The target was an endonuclease from Bacteroides, or possibly one domain of it. The site was a patch of helices, strands and loops, and the binder was an antibody Fv.

Target sequence: MKDKDFKRLEHKYKNYRKYSDGKEIAYGYRPDYVLYQEKEYIIFEFESGSSRKTFVGDMIKAAHFLRNERSGILVLVISLTEKVRDIASIAAHLRPYFEWVKNITKLNKIYIIDINAYYNGQRTLEVELPEFLEQVVMID

Starting design: VH: EVQLVESGGGLVQPGGSLRLSCAASGFTIENKPIDWVRQAPGKGLEWVADVRPSYKLTIYNQRFKGRFTLSVDRSKNTLYLQMNSLRAEDTAVYYCARRKNGGIGFGYWGQGTLVTVSS VL: DIQMTQSPSSLSASVGDRVTITCKASQDILKVLAWYQQKPGKAPKLLIYSADKLYTGVPSRFSGSGSGTDFTLTISSLQPEDFATYYCQQLVGIPQTFGQGTKVEIK

The predicted pose of the binder on its target:
């Protein structure tokens, strides 16, 4: 799956509306998809062939955006590779850095999910419904 | 209904080879990771390897250092474990197992197949 | 490799007893831990996933707790069918690793 294909999927969380599907939403920040309601944001990043440094970057940019009046969740949707072989290992890598940013931002949690679990070729799983929660590793 | 059935176990001499099969039904193995786990008689569980066919990705416990190879036959919905240069310490029941999606735990196990390596 | 250390290695208990088994990881594994029950001659059965979630069809007397490095499986009221060996497993690292097992025997 390519980034442009991911941006065209229906991403769902309650009755939140689309805020962005890849546009710049802050200086230098272009997350792949964003849902929002009032001051609550669900930020989606699709990563394929990416390094662990990229995941830290995704988290830091999301945390930086989710400050002051804005709060929310980051959803990392991962296409696995030989170097990044498991979503649980990504979660363990991010944990120490999340501990730093969660105290000074309003990034409340991170969900990490395999693209093949998130999207079955016809539909995505709705964030925080039981079938989604069965598939994720969560950092909070 | 998810089922996994192992086969191909048996008696083999040290230095020999054996190919185990894991036939899956109730799901397409292309879409799910499948693992091999072994248990020596009277001993605990040891993870061997897994395959993630949709990623063409195979991950091995390094302890087996190239002696074991996974392959997939999509047309038969079957995973194979090729074991070469077998040693007495490889004597075990070999299980295939499927994770709950997202790597949380092995919800589905086969019945196991016994491999005995002895002179 | 992430080591998983179970305690105790074995225990004897009576029907109705509360049984507690612990599992310690050599590094932070979040809640990415599973508990299994295995009876002689049978494949393991998943009891608890994600450290504290009860797998479908497992009796409610089983519960799990913990996060990070210290985890606990509890059987609130031991039954005769709970006579088995129990394993924890971490699914964060490669290789994935199991605890050495805890054998629960009925007095």
């Amino acid at each position: 799956m390519k980034d442009k294909d991911f941006k065209r999927l229906e991403h769902k969380y309650k009755n939140y509306r689309k805020y962005s599907d890849g546009k710049e939403i802050a200086y230098g920040y272009r997350p792949d998809y964003v849902l929002y309601q009032e001051k609550e944001y669900i930020i989606f990043e699709f990563e394929s062939g990416s390094s662990r440094k990229t995941f830290v970057g995704d988290m830091i940019k999301a945390a930086h955006f989710l400050r002051n009046e804005r709060s929310g969740i980051l959803v990392l949707v991962i296409s696995l590779t030989e170097k990044v072989r498991d979503i649980a290992s990504i979660a363990a890598h991010l944990r120490p850095y999340f501990e730093w940013v969660k105290n000074i931002t309003k990034l409340n949690k991170i969900y990490i999910i395999d693209i093949n679990a998130y999207y079955n070729g016809q539909r995505t799983l709705e964030v925080e419904l039981p079938e989604f929660l069965e598939q994720v590793v969560m950092i909070d | 209904e998810v089922q996994l059935v192992e086969s191909g176990g048996g008696l083999v001499q040290p230095g020999g080879s054996l190919r185990l099969s894991c036939a899956a039904s109730g799901f397409t193995i292309e879409n799910k990771p499948i693992d091999w786990v072994r248990q020596a008689p009277g001993k605990g569980l040891e993870w061997v390897a897994d395959v993630r066919p949709s990623y063409k990705l195979t991950i091995y416990n390094q302890r087996f250092k190239g002696r074991f190879t996974l392959s997939v036959d999509r047309s038969k919905n079957t995973l194979y474990l090729q074991m070469n240069s077998l040693r007495a310490e490889d004597t075990a029941v070999y299980y295939c197992a499927r994770r709950k999606n997202g790597g949380i735990g092995f919800g589905y196990w086969g019945q196991g197949t016994l491999v005995t390596v002895s002179s | 490799d992430i080591q998983m250390t179970q305690s105790p290695s074995s225990l004897s208990a009576s029907v109705g007893d509360r049984v507690t088994i612990t599992c310690k990881a050599s590094q932070d594994i979040l809640k990415v831990l599973a508990w299994y029950q295995q009876k002689p001659g049978k494949a393991p059965k998943l009891l608890i996933y994600s450290a504290d979630k009860l797998y479908t069809g497992v009796p409610s007397r089983f519960s799990g707790s913990g996060s990070g490095t210290d985890f606990t499986l509890t059987i609130s009221s031991l039954q005769p069918e709970d006579f088995a060996t129990y394993y924890c497993q971490q699914l964060v690292g490669i290789p994935q690793t199991f605890g050495q097992g805890t054998k629960v025997e009925i007095k």

Binder residues carry the prefix H: (heavy chain) or L: (light chain), and target residues carry none. Numbering is sequential along each chain. All structures and outcomes here came from computation, not measurement.

At the start, the heavy chain's second loop, CDR-H2, covered the region around L80, R85 and D114, while CDR-H3 reached D86 and E134. The light chain lay against the helix bearing A88, A91 and R95. Each trial was compared with the template, the best design up to that point, and its replacements were kept only if it ranked better.

## Trial 1

The replacements were N to R at position H:101 and Q to Y at position L:96. The asparagine had grazed E134 and Q135; the glutamine had no steady contact. The pair ranked better and became the template. H:R101 formed a salt bridge with E134, and L:Y96 packed against D86 and hydrogen-bonded to it. L:L30 also reached A92. These gains probably outweighed the loss of the bridge between H:R99 and D86.

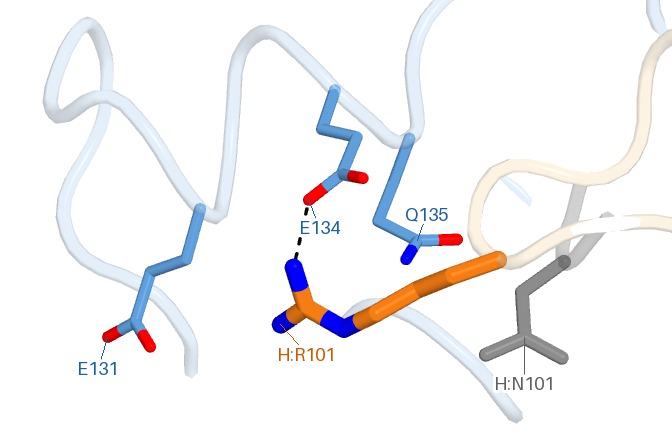
N (gray) to R (orange) at position H:101, near target residues E131, E134 and Q135 (blue), with the old binder laid onto the new pose. In every panel, a dashed line is a polar contact in that particular model; the text goes by what most predictions agree on, which may be fewer bonds.

## Trial 2

G to K at position H:102 came with V to Y at position L:92. The glycine had brushed E134 and Q135, while the valine had rested on A88 and shared a backbone hydrogen bond with S89. The calculation strongly disfavored the pair and gave no reliable pose. Either larger side chain may have lacked room.

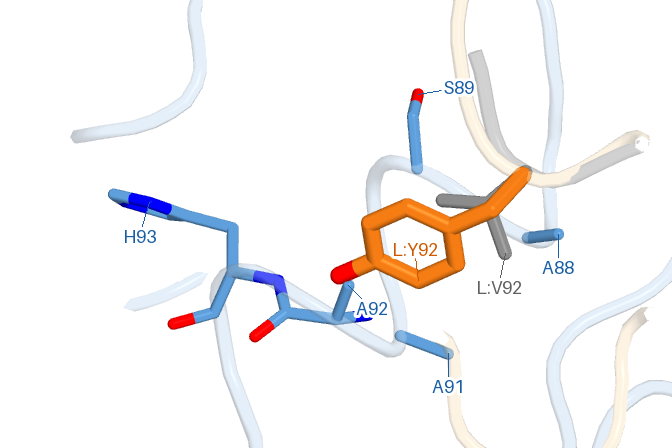
V to Y at position L:92, near A88, S89 and A92, with the variant laid onto the template's pose.

## Trial 3

This trial made R to E at position H:52 and L to F at position L:91. The arginine had bridged to D86 and hydrogen-bonded to the R85 backbone; the leucine had just reached A88. The variant ranked worse. H:E52 found no steady partner, L:F91 only skimmed D86 and A88, and H:Y55 lost a hydrogen bond to N116. Reversing the charge beside acidic D86 was the likely cost.

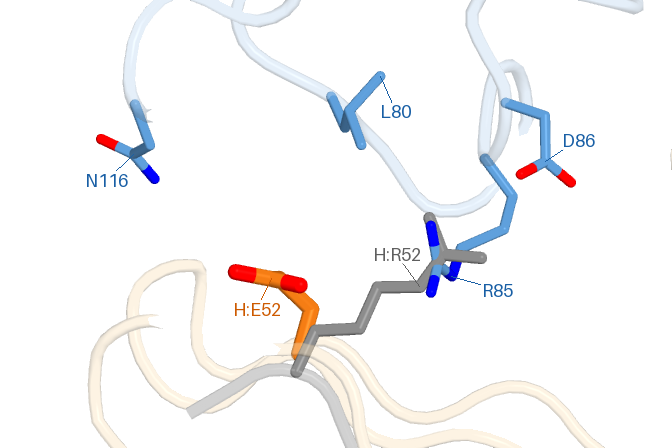
R to E at position H:52, near R85 and D86.

## Trial 4

R to E at position H:101 altered the residue bridging to E134, and I to L at position L:94 altered one lying against R85. The ranking stayed about the same, so the template stood. L:L94 still met R85, but H:E101 had no steady contact. Also lost were the H:R52 bridge to D86, an H:Y55 bond to the L80 backbone and L:L30 packing against A92. The contacts did not explain why this cost so little.

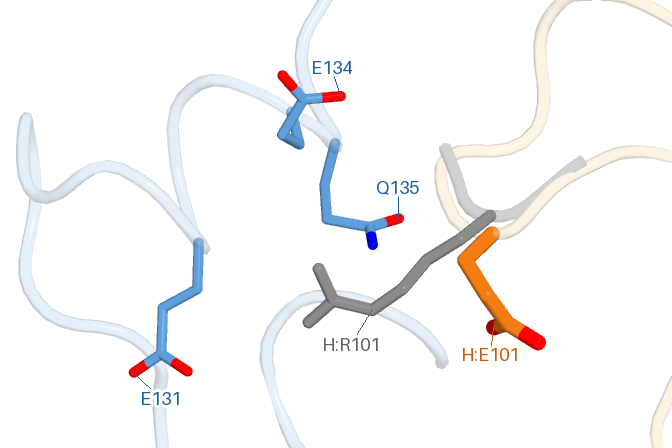
R to E at position H:101, near E131, E134 and Q135.

## Trial 5

The replacements were L to M at position L:30 and Y to D at position L:96. The leucine had covered A91, A92 and R95, and the tyrosine had engaged D86. Together they ranked far worse. Methionine kept the leucine's contacts, but the pose shifted: L:D96 paired with R85, H:R101 paired with D114, H:R99 approached the like-charged R85, and L:V92 left A88. Repulsion between the new aspartate and D86 may have driven the shift.

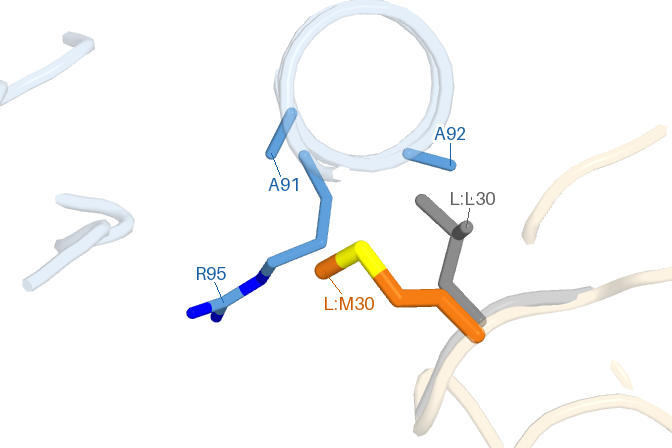
L to M at position L:30, near A91, A92 and R95, with the old binder laid onto the new pose.

## Trial 6

Y to K at position H:55 accompanied V to T at position L:92. The tyrosine had lain across S79, L80 and D114, hydrogen-bonding to D114, N116 and the L80 backbone. The valine had met A88 and S89. This combination was expected to hurt greatly, and no dependable complex emerged. Losing the ring's broad surface, or placing a hydroxyl against nonpolar A88, could have been responsible.

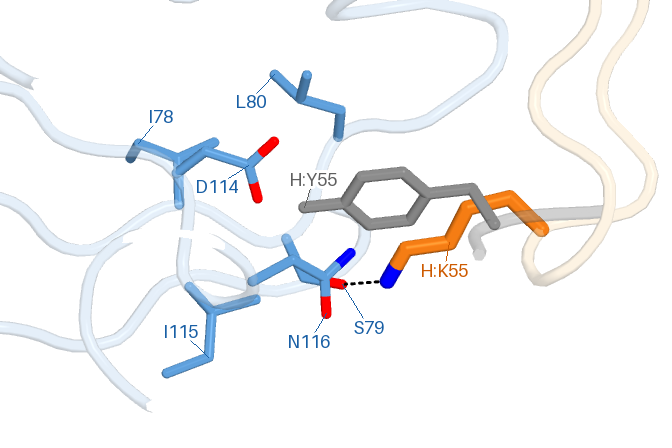
Y to K at position H:55, near S79, L80, D114 and N116.

## Trial 7

L to D at position L:30 was paired with G to R at position L:93. The leucine had sat on A91, A92 and R95, and the glycine had grazed D86. The variant ranked far worse and could not be placed with confidence. A charge probably suited the two alanines poorly, though replacing glycine may also have disturbed its loop.

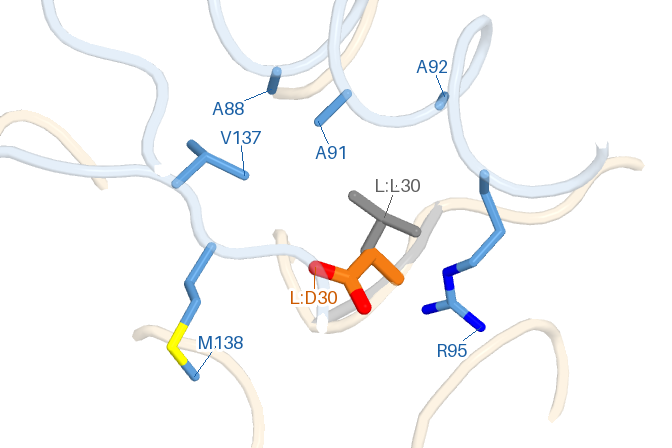
L to D at position L:30, near A91, A92 and R95, with the variant laid onto the template's pose.

## Trial 8

Next came L to N at position H:57 and K to T at position H:100. The leucine had packed against T81 and E82; the lysine had lightly touched E134. The calculation heavily disfavored this pair, leaving the pose uncertain. Loss of the leucine's nonpolar packing was a plausible cause, as was reduced positive charge near E134.

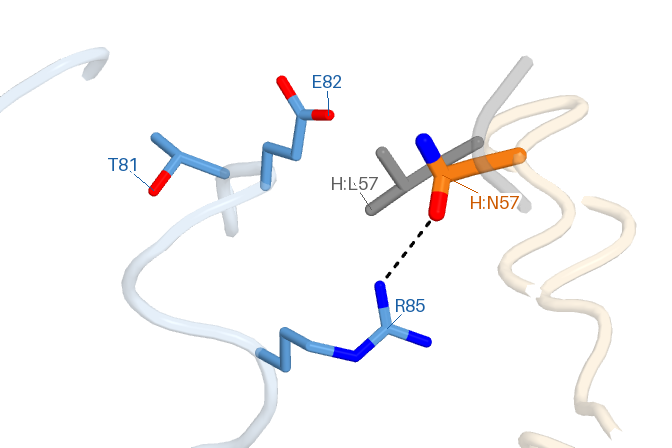
L to N at position H:57, near T81, E82 and R85.

## Trial 9

The replacements were S to R at position H:54 and I to D at position L:94. The serine had hydrogen-bonded to N116, and the isoleucine had leaned on R85. The design ranked far better and became the template. H:R54 kept the bond and added packing against N116. L:D94 formed a salt bridge with R85, despite lying near acidic D86. Either new interaction could have supplied the gain.

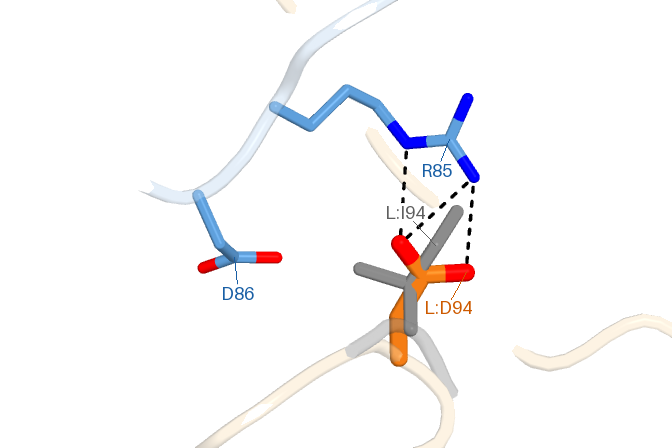
I to D at position L:94, near R85 and D86.

## Trial 10

Y to H at position H:55 came with G to R at position H:102. The tyrosine had contacted S79, L80, D114 and N116, while the glycine had skimmed E134 and Q135. The pair was expected to hurt. Histidine kept the hydrogen bonds to D114 and N116 but lost S79, and H:R102 only brushed Q135. The smaller ring may have filled the site less well, although H:L57 now reached L80.

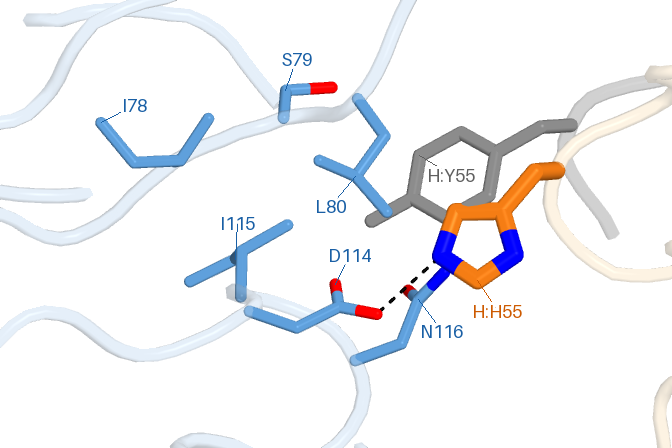
Y to H at position H:55, near S79, L80, D114 and N116.

## Trial 11

This trial made L to Q at position L:30 and Y to F at position L:96. The leucine had covered A91, A92 and R95; the tyrosine had packed against D86 and bonded to it. The result ranked far worse, with no trustworthy pose. Added polarity against the helix, or loss of the hydroxyl serving D86, could have accounted for it.

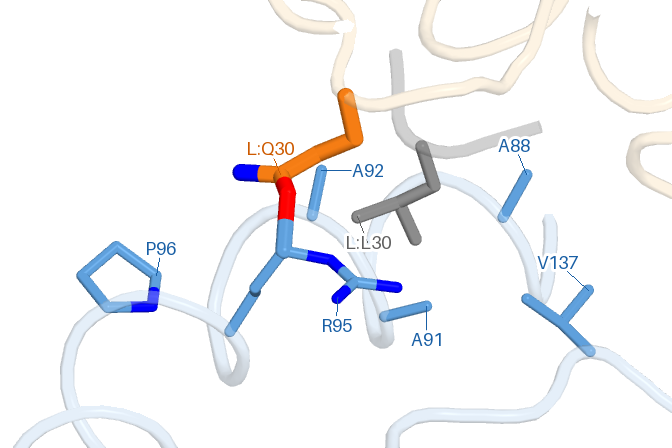
L to Q at position L:30, near A91, A92 and R95.

## Trial 12

R to S at position H:54 accompanied L to Y at position L:30. The arginine had engaged N116, and the leucine A91, A92 and R95. The calculation strongly disfavored the variant. H:S54 scarcely reached N116, while L:Y30 left A91 and extended to M138 and I139. H:R99 regained its bridge to D86, and H:G102 bonded to the E134 backbone. The added contacts apparently did not compensate for those given up.

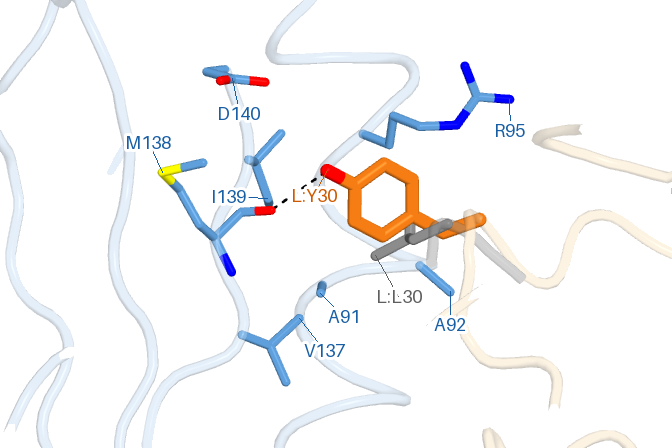
L to Y at position L:30, near A92, R95, M138 and I139.

## Trial 13

The replacements were Y to N at position H:55 and R to N at position H:99. The tyrosine had met S79, L80, D114 and N116, whereas the arginine had only grazed D86. They were expected to hurt considerably. H:N55 kept just a hydrogen bond to D114, and H:N99 had no lasting contact. H:L57 reached L80, but probably could not substitute for the ring's packing.

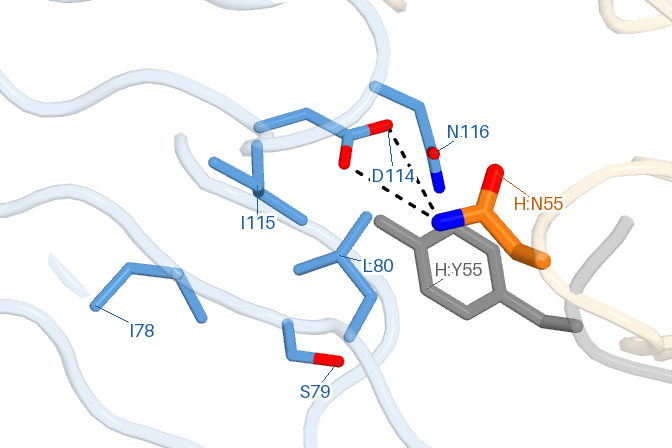
Y to N at position H:55, near S79, L80, D114 and N116.

## Trial 14

G to Y at position H:102 was paired with V to Y at position L:32. The glycine had brushed E134 and Q135, and the valine had rested on A88. This design ranked worse. H:Y102 reached L80, and L:Y32 covered A88 and V137, but H:R101 traded its salt bridge with E134 for a bond to that residue's backbone. The added bulk may have displaced CDR-H3.

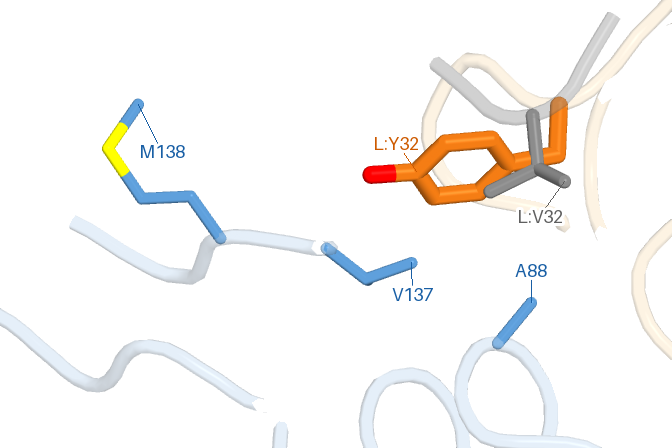
V to Y at position L:32, near A88, V137 and M138.

## Trial 15

L to Y at position L:30 came with V to L at position L:92. The leucine had lain on A91, A92 and R95, and the valine against A88 and S89. The calculation sharply disfavored the pair and found no convincing pose. Two enlarged side chains facing the same helix may have crowded it.

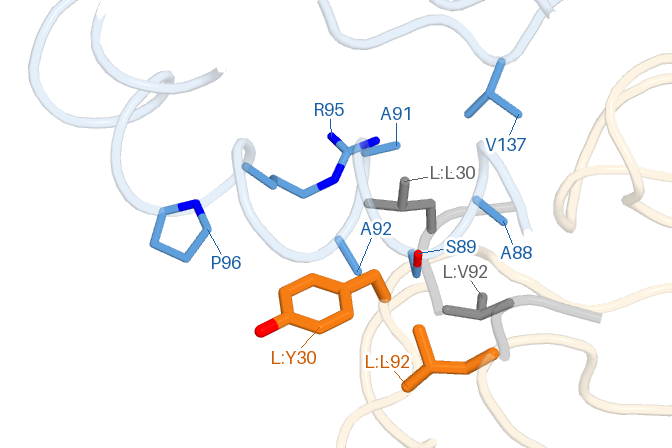
L to Y at position L:30 and V to L at position L:92, near A88, S89, A91, A92 and R95.

## Trial 16

This trial made I to L at position H:104 and L to I at position L:30. H:I104 had no steady contact, while L:L30 had covered A91, A92 and R95. The pair was favored by the calculation and entered the template. H:L104 just reached V136, and L:I30 kept the same partners. A subtly better fit was possible, but the contacts gave no clear explanation.

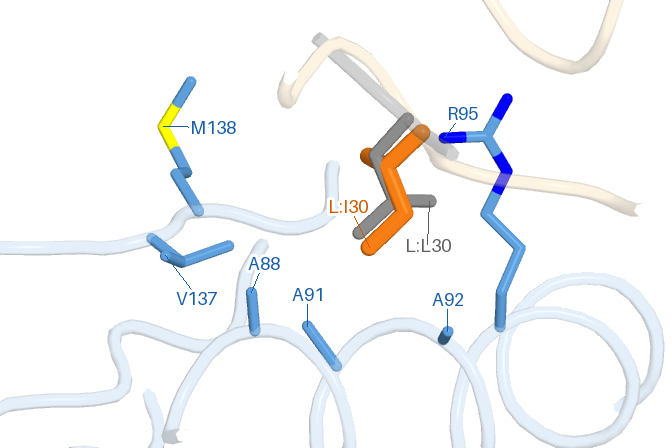
L to I at position L:30, near A91, A92 and R95.

## Trial 17

The replacements were Y to S at position H:55 and L to M at position H:104. The tyrosine had engaged S79, L80, D114 and N116, and the leucine had grazed V136. The variant ranked worse. H:S55 held no steady contact, and H:M104 only skimmed V137. Losing the tyrosine's packing and hydrogen bonds was the likelier cause.

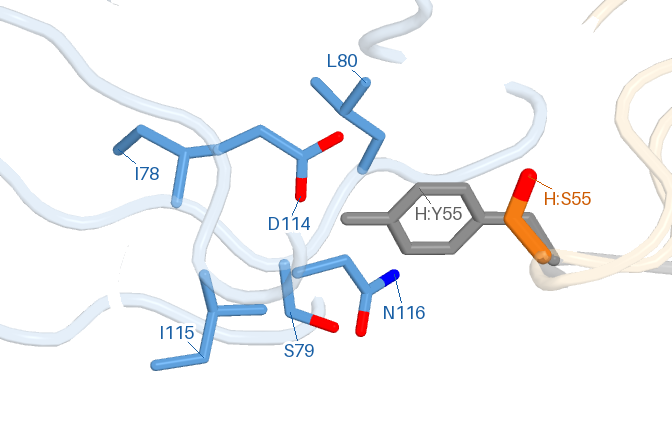
Y to S at position H:55, near S79, L80, D114 and N116.

## What the predictions favored

The best design was that of trial 16, which combined the replacements of trials 1, 9 and 16 and ranked far better than the start.

Final design: VH: EVQLVESGGGLVQPGGSLRLSCAASGFTIENKPIDWVRQAPGKGLEWVADVRPRYKLTIYNQRFKGRFTLSVDRSKNTLYLQMNSLRAEDTAVYYCARRKRGGLGFGYWGQGTLVTVSS VL: DIQMTQSPSSLSASVGDRVTITCKASQDIIKVLAWYQQKPGKAPKLLIYSADKLYTGVPSRFSGSGSGTDFTLTISSLQPEDFATYYCQQLVGDPYTFGQGTKVEIK

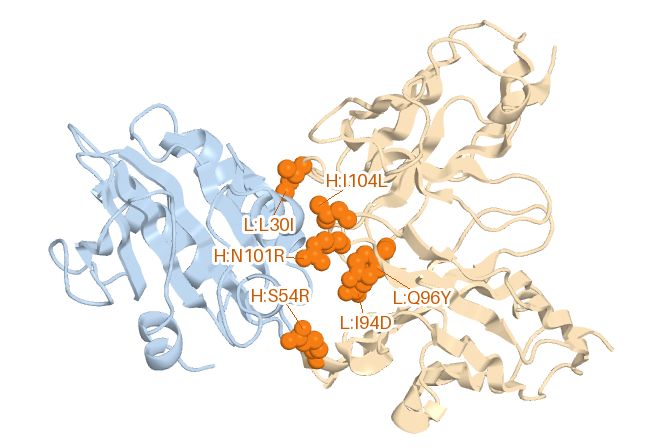
The final complex, with the target pale blue, the binder pale orange and the side chains that differ from the start as orange spheres.

Because replacements came in pairs, preferences at single positions remained inferences. Against the helix from A88 to R95, the predictions favored modest nonpolar side chains: isoleucine or leucine at L:30, and valine at L:32 and L:92. They favored tyrosine where packing and hydrogen bonding were both available, at H:55 against S79, L80, D114 and N116, and at L:96 against D86. Leucine at H:57 covered T81 and E82.

At the charged loop, the predictions favored complementary partners, with aspartate at L:94 for R85 and arginine at H:52 for D86. Arginine at H:54 added packing against N116. H:R101 paired with E134, although a variant with glutamate there ranked about the same.

The choices to avoid, by these predictions, were polar or bulky side chains against the helix, acids at H:52 or L:96 facing D86, large residues in place of H:G102, and the loss of tyrosine at H:55 or L:96.